A minibinder against a bacterial HPr domain

The surface this binder covers on its target, a bacterial HPr domain-containing protein, is made of helices and adjoining loops, where a methionine and several leucines lie beside a histidine, an arginine and a glutamine. The binder has 65 residues and meets this surface with the second and third of its three helices.

Target sequence: MKRELVISNKLGLHMRAASKLVQMASGLDPEISLYCNSQSADAKSLLDVLQLAATQGTAIVIEARGSDAEEEADALDQLCNLVNDKFGEGE

Starting binder: MANMTREEKYELAKRDGEEARAQGKTLNDYLLFWVDEYVDRFELSEEEQRELLVVNIAIWAELAQ

A model of the two together, with the target as the first chain:
């Protein structure tokens, strides 16, 4: 299952935001991939996520591959909420 | 603690990396630990974070040999 969203926090997927995303993804059972500008990343790997260098305003796609659609949708809901909440950065 | 030099931060990262490897942790686990423990604690700038990321990767690669 895939969802498209836009990075909205001021600093983008910098070290701290990337760490929060990776920690959340690592606690989820599905395989999770991020796609940005023809690059892909394992959302459970900090180095992969950092190499995307996604900045504010960048469109990304999150893909979850799990046991069923409910598991995939739940994982995507949590990750999309984190991103849309600007990784808790307030800006 | 917040006044550590780059050399002191490097030696601390090396010690923590050696411990993490001895515990069987992965590079990913080590880097996540490092971010949680040190980025905010030392109030690192974005530039400092990138510099120390490179250092941490180099330390881990050295320890893997």
């Amino acid at each position: 299952m895939k969802r498209e969203l836009v990075i909205s926090n001021k600093l983008g997927l910098h070290m701290r935001a990337a760490s929060k995303l990776v920690q959340m993804a690592s606690g989820l059972d599905p395989e999770i991939s991020l796609y940005c500008n023809s690059q892909s990343a394992d959302a459970k790997s900090l180095l992969d996520v950092l190499q995307l260098a996604a900045t504010q305003g960048t469109a990304i796609v999150i893909e979850a591959r799990g046991s069923d659609a409910e598991e995939e949708a739940d994982a995507l809901d949590q990750l999309c909420n984190l991103v849309n909440d600007k990784f808790g950065e307030g800006e | 603690m917040a006044n550590m030099t780059r050399e002191e931060k490097y030696e601390l990262a090396k010690r923590d990396g050696e411990e993490a490897r001895a515990q069987g942790k992965t590079l990913n686990d080590y880097l996540l630990f490092w971010v949680d423990e040190y980025v905010d604690r030392f109030e690192l700038s974005e530039e400092e974070q990138r510099e120390l990321l490179v250092v941490n990767i180099a330390i881990w690669a050295e320890l893997a040999q």

Every structure and binding outcome here is a computer prediction, not a measurement. Each variant is made from the best design so far, the template, and compared with it.

1. On binder helix 2, Tyr30 has no steady target contact and Val39 grazes target Met15. Does Y30F/V39I bind better or worse than the start? Better, by prediction, and it becomes the template. Phe30 stays off the target while the longer Ile39 rests against Met15. That contact may help, but neither mutation can claim the gain alone.

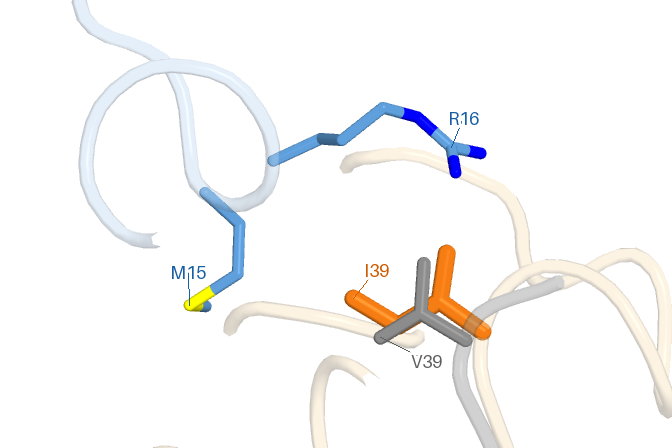
V39I beside target Met15 and Arg16, with the old side chain gray, the new one orange and target residues blue. In every panel, a dashed line is a polar contact in that particular model; the text goes by what most predictions agree on, which may be fewer bonds.

2. Leu31, on helix 2, lies against target Leu47. Does L31S count as a gain of binding? No, it is a large predicted loss, and no reliable complex emerges. Small, polar serine probably cannot replace the hydrophobic contact between two leucines.

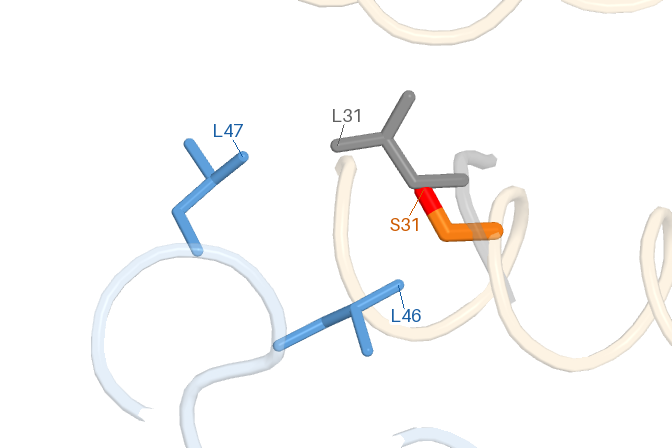
L31S near target Leu46 and Leu47.

3. Binder Leu32 covers target Ser19, Val22, Gln23 and Leu46, while binder Asp36 and Glu46 hydrogen-bond to target Gln23 and His14, respectively. Which way does affinity move with L32R/D36Q/E46K? Steeply downward in the model, leaving the binder's placement uncertain. A charge in a largely hydrophobic site is one suspect, and the charge reversal beside His14 is another.

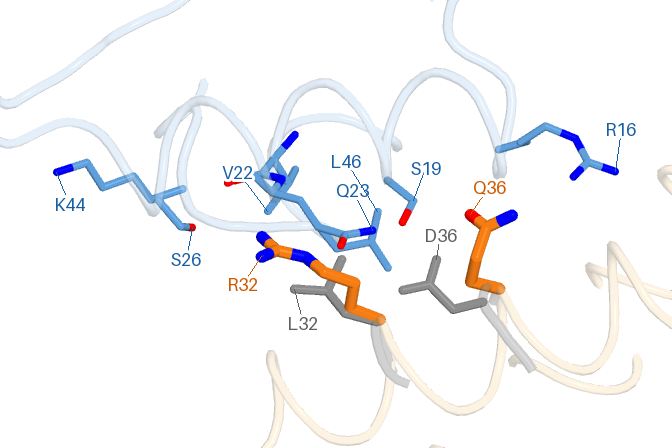
L32R and D36Q laid onto the earlier pose, near target Ser19, Val22, Gln23 and Leu46.

4. On helix 2, Asn28 hydrogen-bonds to the target backbone at Lys44 and Leu46, Leu31 meets target Leu47, and Asp36 bonds to target Gln23. Would N28D/L31K/D36E be worth ordering? No, predicted binding is far worse, with no convincing pose. Aspartate lacks asparagine's hydrogen-bond donor and lysine brings charge to a nonpolar contact, so either could be responsible.

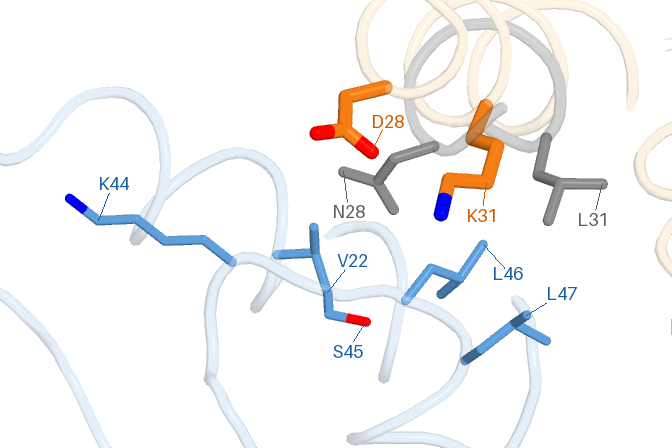
N28D and L31K near target Lys44, Leu46 and Leu47.

5. Gln49, on helix 3, leans on target Met15. Is Q49S a gain-of-binding variant? No, it is computed to be neutral and is not kept. Ser49 still meets Met15, while binder Glu46 gains packing against target His14 and a hydrogen bond to the Met15 backbone, perhaps offsetting the shorter side chain.

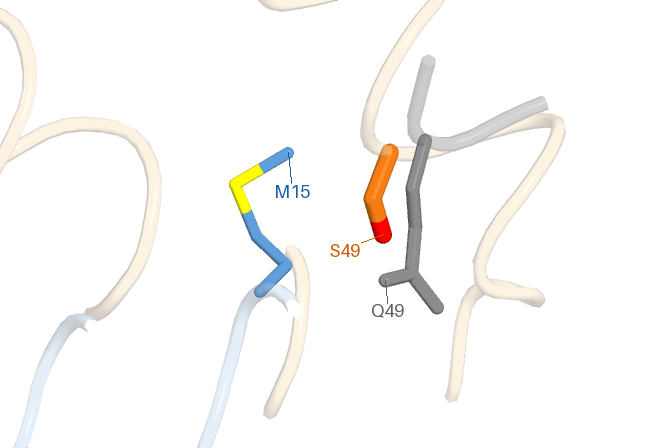
Q49S beside target Met15.

6. Gly17 sits in binder helix 1, with no lasting target contact. Where does G17A take the affinity? Upward, the model predicts, and the mutation is kept. Ala17 makes no contact either, but alanine favors a helix more than glycine does, so it may steady the fold.

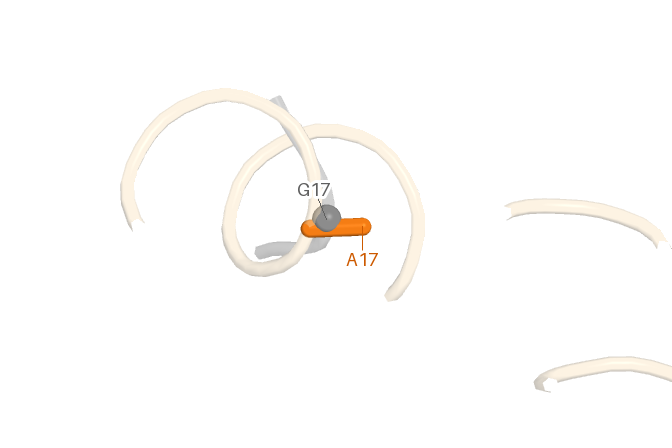
G17A, with no target residue close enough to draw.

7. On helix 3, Leu53 touches target Met15 and Leu47, and Ile57 also meets that leucine. Is L53E/I57S a better or worse binder than the template? Far worse, by prediction, and it finds no dependable pose. Charged and polar replacements probably strip the cover from this hydrophobic patch.

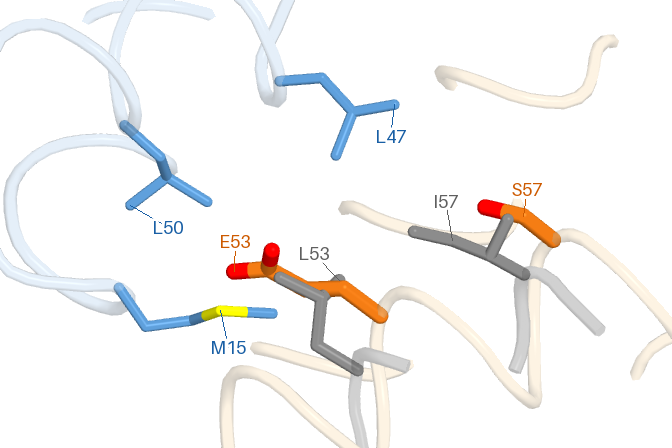
L53E and I57S near target Met15, Leu47 and Leu50.

8. Binder Ile39 rests on target Met15, while Lys9 in helix 1 and Phe42 in helix 2 have no steady target partner. Does K9L/I39V/F42M gain binding? No, it loses predicted binding. Val39 only brushes target Arg16, and the other two remain out of contact. The cost could lie in the lost Met15 contact or within the binder's own fold.

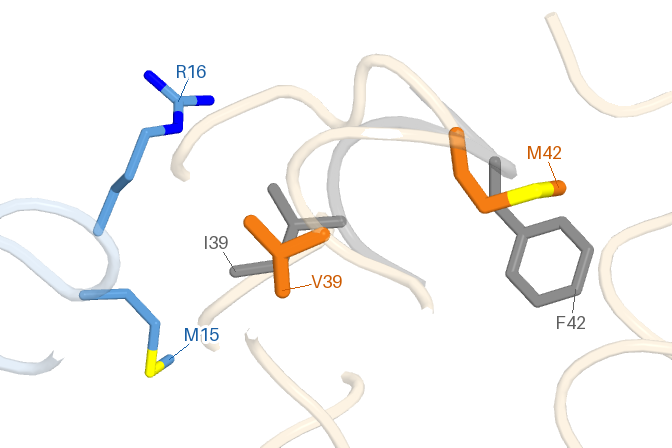
I39V and F42M with target Met15 and Arg16.

9. Binder Asn28 holds the target backbone, Leu31 meets target Leu47, and Glu46 bonds to and lies against target His14. In which direction does N28L/L31V/E46A move affinity? Far downward, as modelled, with no trustworthy complex. Two hydrogen-bonding side chains vanish and a hydrophobic one shrinks, and any of these may matter.

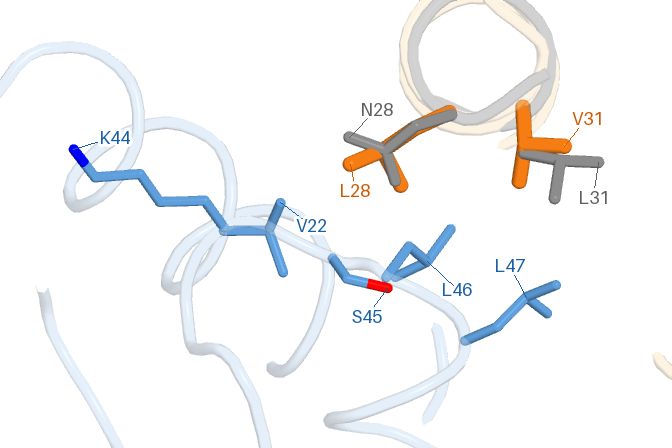
N28L and L31V laid onto the earlier pose, near target Lys44, Leu46 and Leu47.

10. On helix 2, Trp34 has no steady target contact and Asp36 bonds to target Gln23. Would you order W34M/D36N over the template? The prediction says no, as binding drops. Met34 makes no contact, and Asn36 merely skims target Ser19 and Gln23. The lost hydrogen bond is a plausible cause, though removing the bulky tryptophan may contribute.

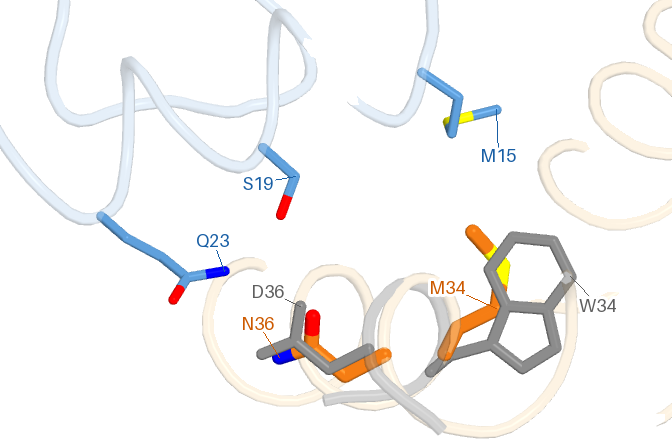
D36N and W34M with target Met15, Ser19 and Gln23.

11. Binder Val35 sits against target Met15 and Ser19, while Asn28 bonds to the target backbone and Glu46 to target His14. Should N28L/V35I/E46M be called a gain of binding? No, the computed loss is large and the pose unresolved. Both polar anchors are again removed, and isoleucine may also crowd valine's site.

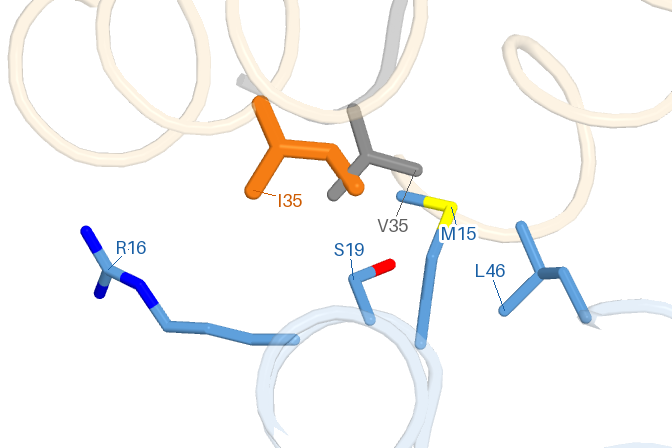
V35I among target Met15, Arg16, Ser19 and Leu46.

12. Leu52, on helix 3, does not steadily touch the target. Which way does affinity go with L52M? Nowhere much, in the prediction, so the template stands. Met52 is also out of contact, and one hydrophobic side chain seems to serve about as well as the other.

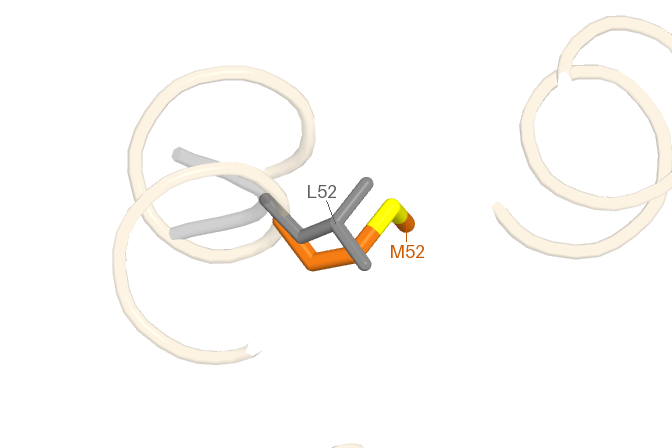
L52M, with no target residue near enough to show.

13. Binder Asp40 forms a salt bridge with target Arg16, Ile39 meets target Met15, and Glu46 engages target His14. Does I39L/D40Y/E46N bind better or worse? Predicted binding is much worse, without a credible docking. Tyrosine cannot keep the salt bridge, a likely cost, although the other mutations may share the blame.

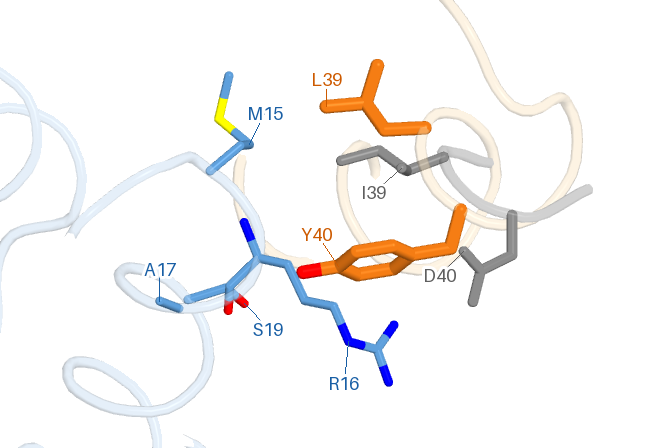
I39L and D40Y near target Met15, Arg16 and Ser19.

14. Arg50, on binder helix 3, just reaches target Met15. Is R50L a gain for binding? No, it is a predicted loss. The new leucine touches Met15 just as lightly, so the contacts do not explain the result.

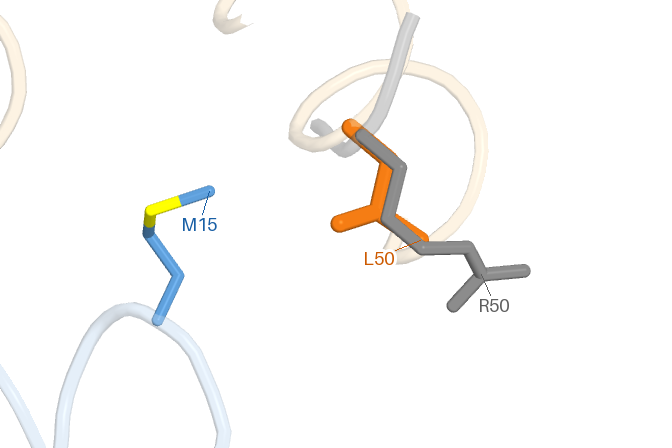
R50L beside target Met15.

15. Met1 at the binder's tip, Ala13 in helix 1 and Leu52 in helix 3 all lack steady target contacts. How does affinity move with M1S/A13L/L52M? Upward, as computed, and all three enter the template. No new contact accounts for it. Since L52M alone is neutral, the benefit probably involves the other mutations or the combination.

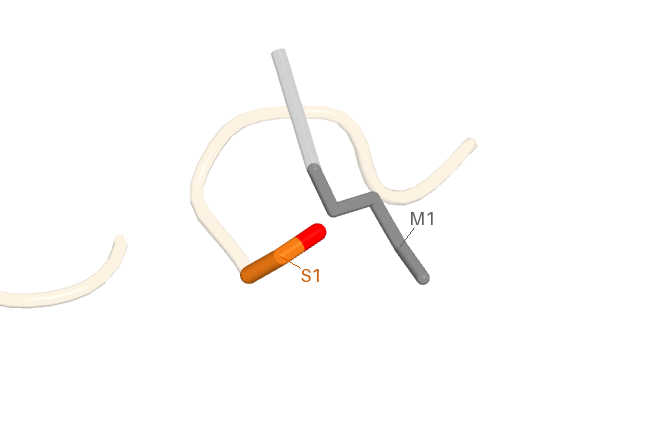
M1S, with no target residue within drawing range.

16. Binder Ile39 still lies against target Met15. Does I39V alone bind better or worse than the template? Neither, as it is predicted to be about the same, and isoleucine stays. Val39 gives up Met15 and grazes target Arg16. That packing thus seems dispensable here, which suggests that the accompanying mutations matter in variants 1 and 8.

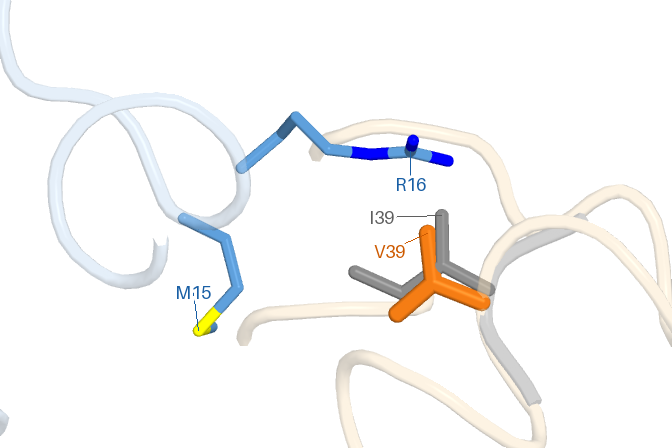
I39V beside target Met15 and Arg16.

17. In this template, binder Trp34 rests on target Met15, Arg50 brushes the same residue, and Ala20 in helix 1 has no target contact. Is A20M/W34F/R50L a gain-of-binding variant? Yes, it gains predicted binding and becomes the template. Met20 and Phe34 make no steady contact, and binder Leu50 only skims Met15. Because R50L alone loses ground earlier, the gain may come from a better internal fit involving the other two.

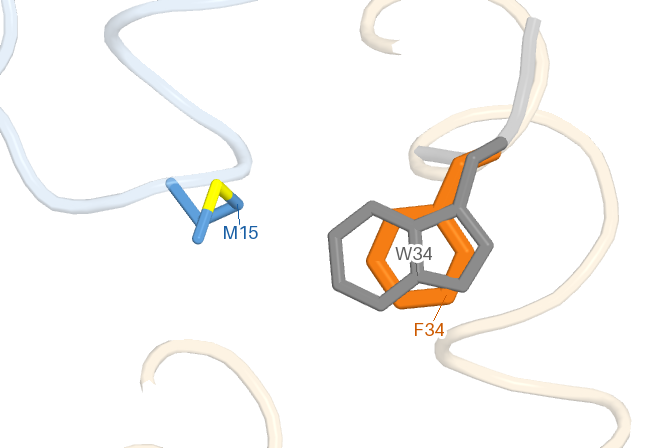
W34F with target Met15.

18. Binder Leu32 nestles among target Ser19, Val22, Gln23 and Leu46, and binder Glu46 bonds to target His14. Where does L32F/E46Y send the affinity? Sharply downward, by prediction, with no well-defined complex. Phenylalanine may be too bulky for leucine's site, and tyrosine may fail to replace the carboxylate at His14.

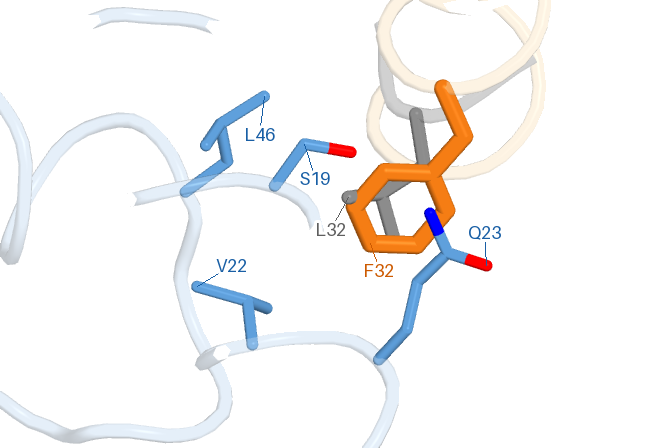
L32F among target Ser19, Val22, Gln23 and Leu46.

The best design overall is variant 17, which carries M1S/A13L/G17A/A20M/Y30F/W34F/V39I/R50L/L52M. It is predicted to bind far better than the start, through a confidently modelled interface.

Final binder: SANMTREEKYELLKRDAEEMRAQGKTLNDFLLFFVDEYIDRFELSEEEQLEMLVVNIAIWAELAQ

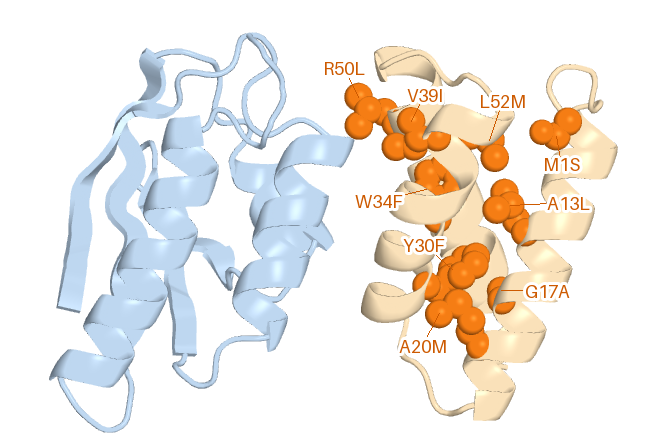
The final complex, with the target pale blue, the binder pale orange and side chains that differ from the start as orange spheres.

What, then, does this target want? The predictions favor an aliphatic center, with binder Leu31, Val35, Leu53 and Ile57 covering target Met15 and Leu47, and binder Leu32 fitted against target Val22 and Leu46. Around it they favor matched polar groups: the Asn28 amide for the target backbone, and the carboxylates of Asp36, Asp40 and Glu46 for target Gln23, Arg16 and His14, respectively. Of these binder positions only Leu31 is tested alone, so the case for the rest depends on contacts and combined mutations. Binder positions 39 and 49 tolerate smaller side chains.

The predictions disfavor charged or small polar residues in the center, the removal of polar anchors, and possibly aromatic bulk at position 32. Every predicted gain keeps that center and those anchors, and mostly changes residues with little or no target contact.